Student: How does an antibody grip a surface that mixes exposed charges with small polar residues and glycine-rich loops? The target is a rhodanese domain-containing protein from an unclassified Microbacterium.

Target sequence: MSDTATVPVVSIEDVEGFIADGSRTIVDVNSAERYAEGHVPGALHVDKTNLEAELPADRSAGLVFYCGGPTCQAAPNAARVAASIGYENVAVLSAGISGWTESGKPVETA

Starting Fv, heavy and light variable domains: VH: EVQLQQSGAELVRPGASVKLSCTASGFDFAKSQLHWVKQRPEQGLEWIGRINPKEQYVRYAPKFQDKATITADTSSNTAYLQLSSLTSEDTAVYYCTRRYYDESEYTSYWGQGTTLTVSS VL: DIQMTQTTSSLSASLGDRVTISCRASQDIEGELNWYQQKPDGTVKLLIYYTIGLASGVPSRFSGSGSGTDYSLTISNLEQEDIATYFCQQSDSMKTTFGGGTKVEIK

Here is the predicted structure of the unmutated complex.
Amino acid sequence: MSDTATVPVVSIEDVEGFIADGSRTIVDVNSAERYAEGHVPGALHVDKTNLEAELPADRSAGLVFYCGGPTCQAAPNAARVAASIGYENVAVLSAGISGWTESGKPVETA
Amino acid sequence: EVQLQQSGAELVRPGASVKLSCTASGFDFAKSQLHWVKQRPEQGLEWIGRINPKEQYVRYAPKFQDKATITADTSSNTAYLQLSSLTSEDTAVYYCTRRYYDESEYTSYWGQGTTLTVSS
Amino acid sequence: DIQMTQTTSSLSASLGDRVTISCRASQDIEGELNWYQQKPDGTVKLLIYYTIGLASGVPSRFSGSGSGTDYSLTISNLEQEDIATYFCQQSDSMKTTFGGGTKVEIK
Repeated sequence: MSDTATVPVVSIEDVEGFIADGSRTIVDVNSAERYAEGHVPGALHVDKTNLEAELPADRSAGLVFYCGGPTCQAAPNAARVAASIGYENVAVLSAGISGWTESGKPVETA
Repeated sequence: EVQLQQSGAELVRPGASVKLSCTASGFDFAKSQLHWVKQRPEQGLEWIGRINPKEQYVRYAPKFQDKATITADTSSNTAYLQLSSLTSEDTAVYYCTRRYYDESEYTSYWGQGTTLTVSS
Repeated sequence: DIQMTQTTSSLSASLGDRVTISCRASQDIEGELNWYQQKPDGTVKLLIYYTIGLASGVPSRFSGSGSGTDYSLTISNLEQEDIATYFCQQSDSMKTTFGGGTKVEIK
């Protein structure tokens, strides 16, 4: 059986809640340049080719990955890799940074 | 029902300035992102820039950096496009538009367009 | 600055034909490509988002494909209402660029 199982998807509203209560780490796997131009508040920038070294060491941390937008595969792939190396609670914001900004949500820069 | 209602046609002289408007209804204007797009007669679409009304954060295409000023007034749910130092190259239809994504659906809303004619 | 090129400015096809419209980016855009339809009356709507996503209310005869720098829009069974100009658009959260458009006509 293929292990391409779907990663749980969360909404923009879910992520707003996670930011407010600090319950999940939001992980941006876009390029460093895209991250600097605007990212979800408090999001951690992680190079998608270097996940093990750059993700939080605590494997019980809840992680929400995002990339550019709804069909971008970098975030679901990063979530699957994180799960394979022991992260217990991974999800994807499928809207990406594009959906976040098109919904008028605030971003951080630099 | 989402609507973007644009101001009426304008006829202006070269060298002048003009301010076009786009009034929104049916969604939370403050928590959105509005775009302006130019279309010259029988030509393609050109992105001018965008604004987040609540944050007043604006981004412009490089071509329009010194031509356009985008603002928004959340009390009237209205976005504005001001064009300066008008020339015949500015004769076009100008659209305001919004893309929206929720968990399962992506769509766009476009205003009806405002025709600007720059003529001596 | 990213340039989007639609080398075919117009094409003619018969009702029922499969029509493919091409779009090329000046650099890898990683699938951040949308397609828009503009009807003769000027009405514009989103057809395809992020290469393959079908926008709300768009008939399934429309589909998108591509990767890297090369992208396509396909109409599997051309209908009268599909007479329009089709624009590709590279779009990220901060900036965007449109292609020049491809006008589709019935022969």

Tutor: It has to replace the water it strips from polar groups with partners of its own, while matching the surface's shape. All structures and outcomes here are computed rather than measured. Numbering runs sequentially along each chain, and each variant is compared with the reference, the best design so far.

Student: Is light p.Ser93Tyr likely to make the binder stickier?

Tutor: No, likely less sticky. In CDR-L3, this serine rests against target Thr101. The tyrosine variant has no reliable pose, but its ring may be too bulky there.

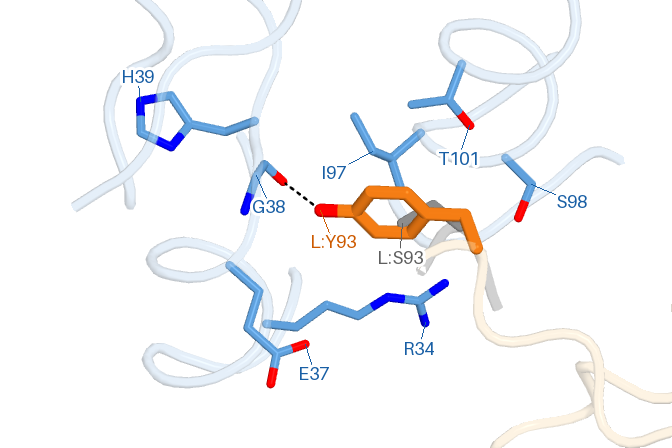
Light p.Ser93Tyr near target Glu37, Ser98 and Thr101, with the old side chain gray, the new one orange and target residues blue. Here and below, any dashes link polar atoms that lie close in one sampled model; only those that persist from model to model count as bonds in the text.

Student: Does heavy p.Ser32Tyr do anything to binding?

Tutor: Yes, it is predicted to weaken it. This CDR-H1 serine only grazes target Glu102, Ser103 and Gly104. With tyrosine the placement is uncertain, so crowding is just a guess.

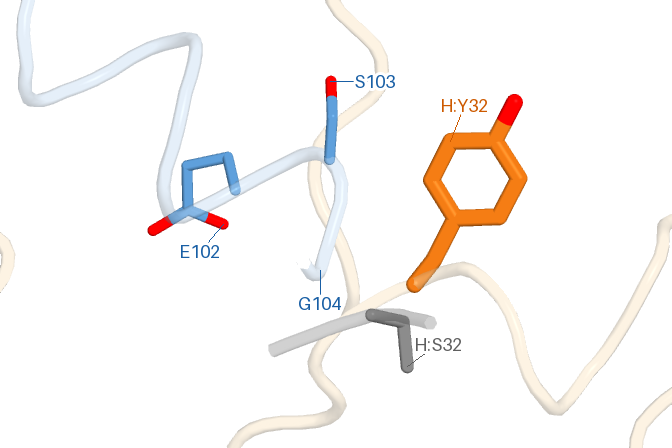
Heavy p.Ser32Tyr with target Glu102, Ser103 and Gly104.

Student: Is the light p.Lys95Leu variant worse than the reference?

Tutor: Yes, it is predicted to be worse. The CDR-L3 lysine just reaches target Glu37. Leucine may forfeit a loose charge attraction, though no dependable pose confirms that.

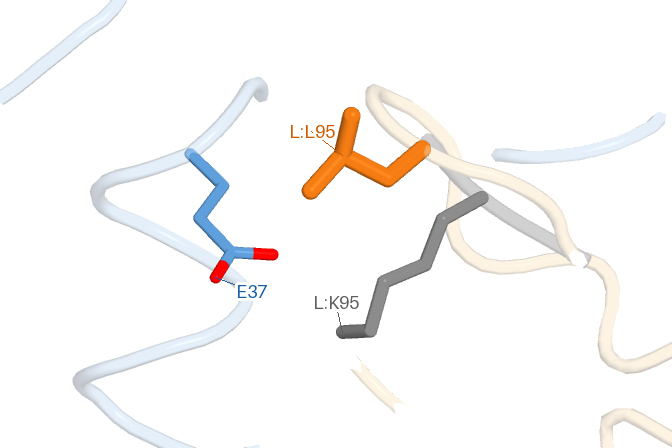
Light p.Lys95Leu with target Glu37.

Student: Light p.Tyr50Val: good idea or bad idea?

Tutor: Bad idea; predicted binding drops sharply. This CDR-L2 tyrosine lies against the target's Gly68 to Thr71 loop and Ser98, hydrogen-bonding to Ser98 and, through backbone, to Thr71. The variant's pose is unresolved, but valine lacks both the broad ring and the hydroxyl.

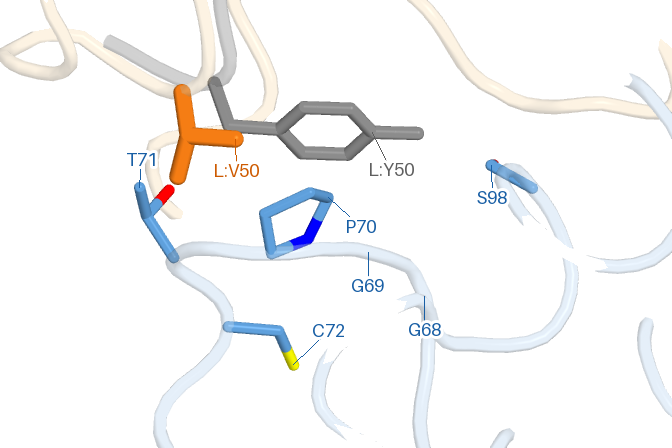
Light p.Tyr50Val laid onto the earlier design's pose, with target Gly68 to Cys72 and Ser98.

Student: Comment on whether heavy p.Gln33His with light p.Tyr50Glu favours binding.

Tutor: The pair strongly disfavours predicted binding. Heavy Gln33, in CDR-H1, touches target Thr101 and hydrogen-bonds to Glu102. No convincing pose emerges. Losing the light Tyr50 ring again could be enough, but the two mutations cannot be separated.

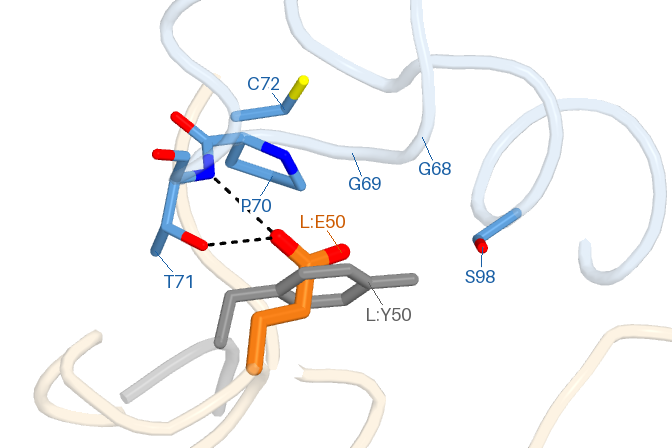
Light p.Tyr50Glu with target Gly68 to Cys72 and Ser98.

Student: Is light p.Ser93Lys likely to make it stickier?

Tutor: No, likely far less sticky, and its placement is unclear. Lysine and tyrosine differ chemically, yet both lose to serine, suggesting limited room beside target Thr101.

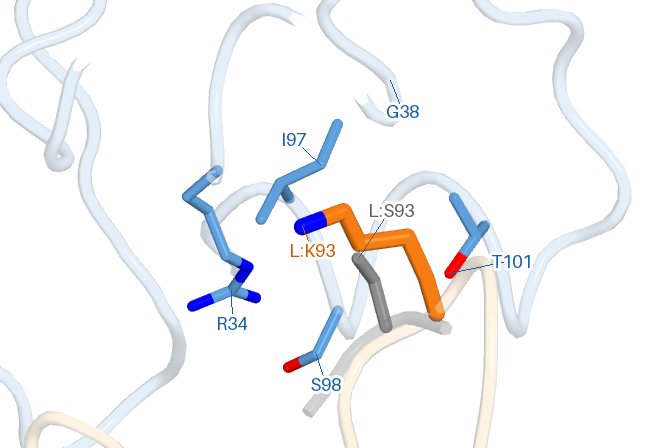
Light p.Ser93Lys with target Arg34, Ser98 and Thr101.

Student: Does heavy p.His35Gln affect binding?

Tutor: Yes, it weakens predicted binding. This CDR-H1 histidine hydrogen-bonds to target Glu102. Glutamine can donate such bonds too, but perhaps not with the same geometry; the pose is too uncertain to tell.

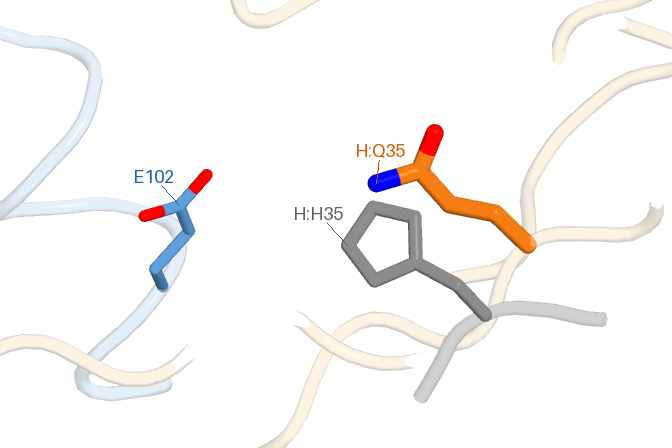
Heavy p.His35Gln with target Glu102.

Student: Is heavy p.Ser32His worse than the reference?

Tutor: Yes, the prediction is worse, without a trustworthy pose. Both rings tried here lose to serine, so this spot near target Ser103 may suit a small residue.

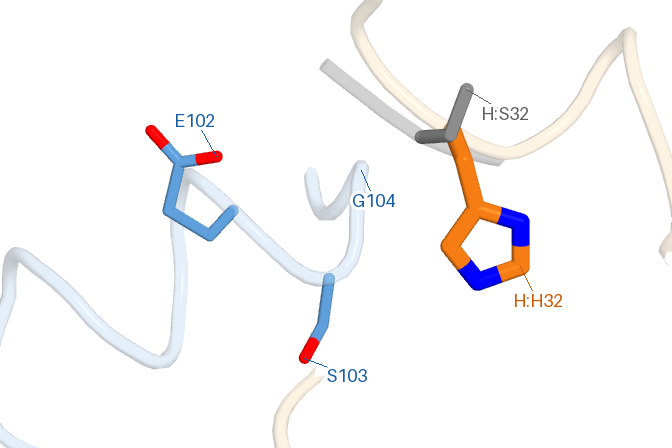
Heavy p.Ser32His with target Glu102, Ser103 and Gly104.

Student: Is light p.Ser91Ile a good idea?

Tutor: Good idea; predicted affinity rises greatly, and this becomes the reference. The CDR-L3 serine has no stable target contact, whereas isoleucine makes a backbone hydrogen bond to target Ser98. The pose also shifts: heavy Arg59, Tyr101 and Glu103 gain hydrogen bonds to the backbone of target Glu37, Glu102 and Ile12, respectively. Light Tyr49 leaves target Pro70, and light Tyr50 loses its Gly69 contact and Thr71 bond. Since any residue has a backbone, the branched, nonpolar side chain probably helps by reseating the loops.

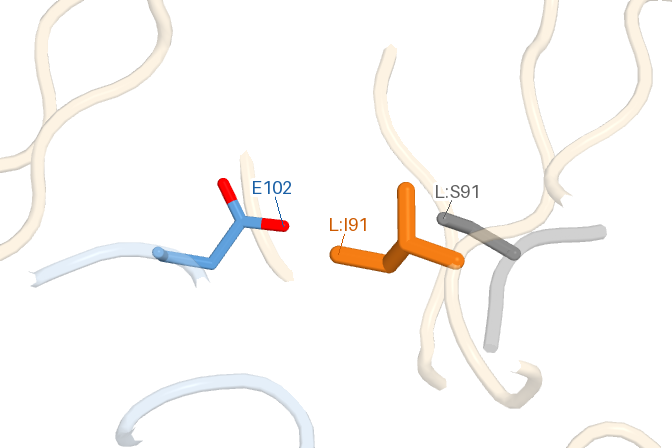
Light p.Ser91Ile with target Glu102.

Student: Does heavy p.Glu55Ser favour or disfavour binding?

Tutor: It disfavours predicted binding. The CDR-H2 glutamate brushes target Pro106, while serine makes no lasting contact. Heavy Gln33 and His35 gain contacts with target Glu102, but the backbone bonds from heavy Arg59 and Tyr101 disappear. The longer side chain may steady the shifted pose.

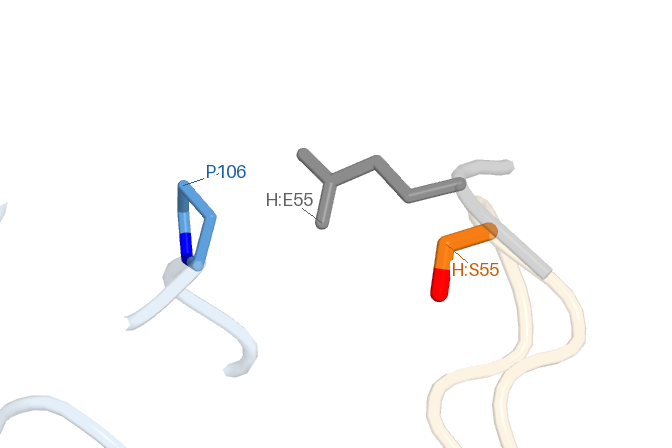
Heavy p.Glu55Ser with target Pro106.

Student: Is heavy p.Arg59Gln likely to make it stickier?

Tutor: Yes, likely stickier, and it is carried forward. The CDR-H2 arginine bonds to the backbone of target Glu37, while glutamine holds nothing steadily. Elsewhere, light Tyr50 gains packing and a hydrogen bond with target Ser98, and light Ser93 bonds to Glu37, though light Glu32 loses a bond to target Gly69. Any benefit seems indirect.

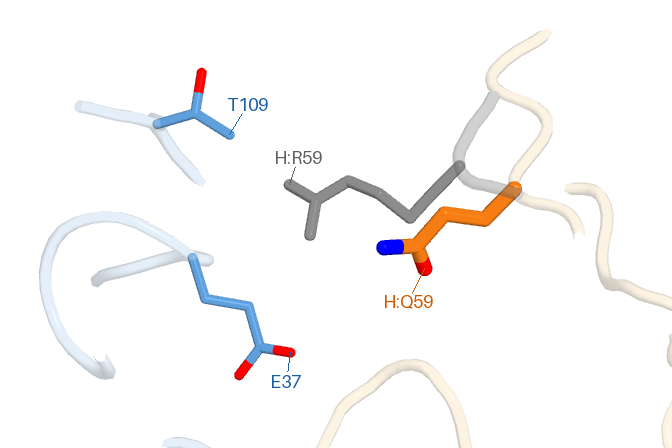
Heavy p.Arg59Gln with target Glu37 and Thr109.

Student: Does heavy p.Tyr106Thr do anything?

Tutor: Yes, it greatly weakens predicted binding. This CDR-H3 tyrosine lies against target Glu102 and hydrogen-bonds to it. Threonine has a hydroxyl but apparently lacks the reach, and the contact vanishes. Neighbouring heavy Tyr100, Tyr101 and Glu103 lose contacts too.

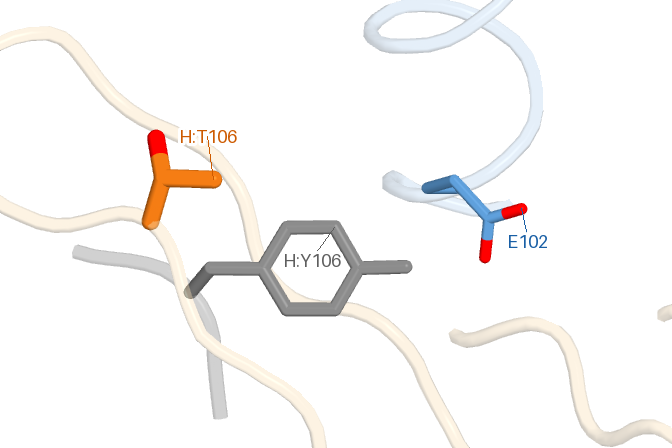
Heavy p.Tyr106Thr with target Glu102.

Student: Is light p.Gly31Ser worse than the reference?

Tutor: Yes, predicted to be much worse. The CDR-L1 glycine skims target Thr71, and serine has no steady contact, which explains little. Farther away, heavy Tyr100 and Tyr101 lose contacts, despite heavy His35 and Arg50 engaging target Glu102. Perhaps the loop needs glycine's backbone freedom.

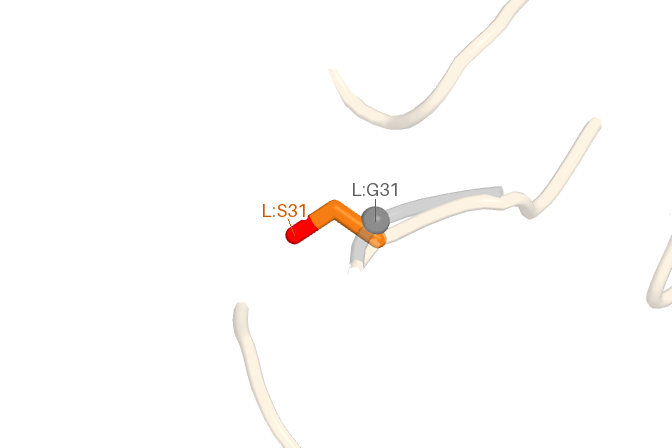
Light p.Gly31Ser, with the old binder laid onto the new pose and no target residue close enough to draw.

Student: Heavy p.Tyr100Phe with light p.Asp92Tyr: good idea or bad?

Tutor: Good idea; predicted affinity rises, and both join the reference. In CDR-H3, phenylalanine sits against target Ser103 as tyrosine does, so that hydroxyl looks dispensable. In CDR-L3, light Tyr92 keeps aspartate's backbone bond to target Arg34 but trades the salt bridge for packing; aromatic rings often suit arginine's flat, charged end. Light Ile91 also gains packing on target Glu102. Neither mutation can take the credit alone.

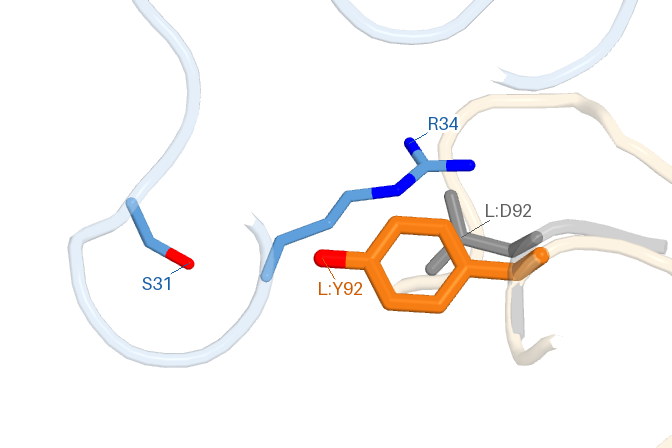
Light p.Asp92Tyr with target Ser31 and Arg34.

Student: Comment on heavy p.Arg99Tyr with light p.Lys95Ser.

Tutor: Together they strongly disfavour predicted binding. Heavy Arg99, in CDR-H3, forms a salt bridge with target Glu102, which tyrosine merely grazes. Heavy Phe100 loses its packing and heavy Tyr101 its backbone bond. Light position 95 stays marginal to target Glu37. I suspect the lost salt bridge, but removing that lysine is also unfavourable in the leucine variant.

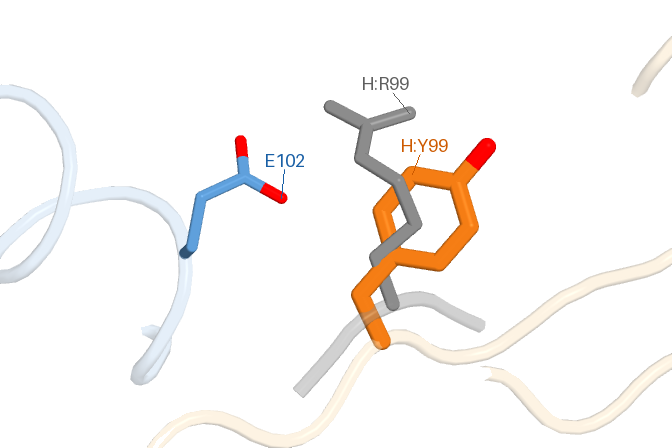
Heavy p.Arg99Tyr with target Glu102.

Student: Is heavy p.Gln59Arg likely to make it stickier?

Tutor: No, likely about unchanged, so glutamine stays. Arginine restores the bond to the backbone of target Glu37 without a clear gain. Glutamine's earlier advantage may depend on the surrounding sequence.

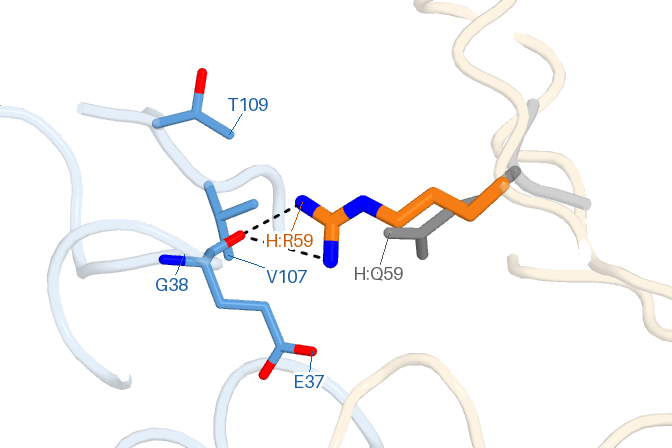
Heavy p.Gln59Arg with target Glu37, Gly38, Val107 and Thr109.

Student: Which design comes out best overall?

Tutor: The one carrying heavy p.Arg59Gln/p.Tyr100Phe and light p.Ser91Ile/p.Asp92Tyr. Its predicted binding is far better than the start's, with a confidently modelled interface.

Final sequence: VH: EVQLQQSGAELVRPGASVKLSCTASGFDFAKSQLHWVKQRPEQGLEWIGRINPKEQYVQYAPKFQDKATITADTSSNTAYLQLSSLTSEDTAVYYCTRRFYDESEYTSYWGQGTTLTVSS VL: DIQMTQTTSSLSASLGDRVTISCRASQDIEGELNWYQQKPDGTVKLLIYYTIGLASGVPSRFSGSGSGTDYSLTISNLEQEDIATYFCQQIYSMKTTFGGGTKVEIK

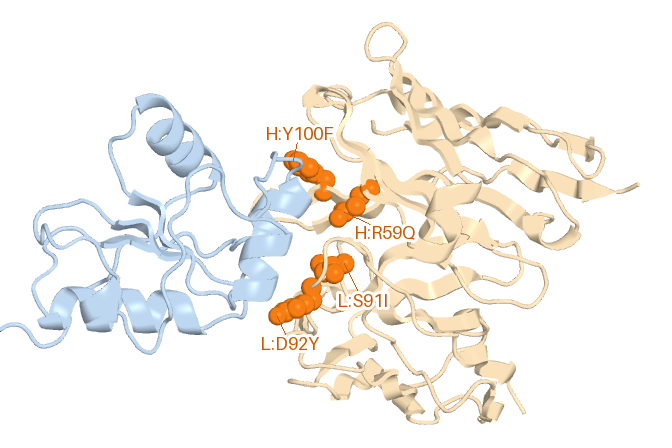
The whole final complex, with the target pale blue, the binder pale orange and side chains that differ from the start as orange spheres.

Student: What does this target want from a binder?

Tutor: The predictions favour surrounding target Glu102 with a positive charge at heavy Arg99, a long aromatic donor at heavy Tyr106, a backbone bond from heavy Tyr101 and nonpolar packing from light Ile91. They favour rings at light Tyr50, against target Pro70 and Ser98, and at heavy Phe100, against Ser103. Target Arg34 takes salt bridges from light Glu30 and Glu32, plus packing from light Tyr92. At the edges, light Ser93 and Met94 hold target Glu37, while heavy Glu103 bonds to the backbone of target Ile12.

They disfavour enlarging heavy Ser32, light Gly31 or light Ser93, and stripping the rings from light Tyr50 or heavy Tyr106. Heavy His35, heavy Glu55 and light Lys95 also look best retained: even residues with little direct contact may help hold the pose.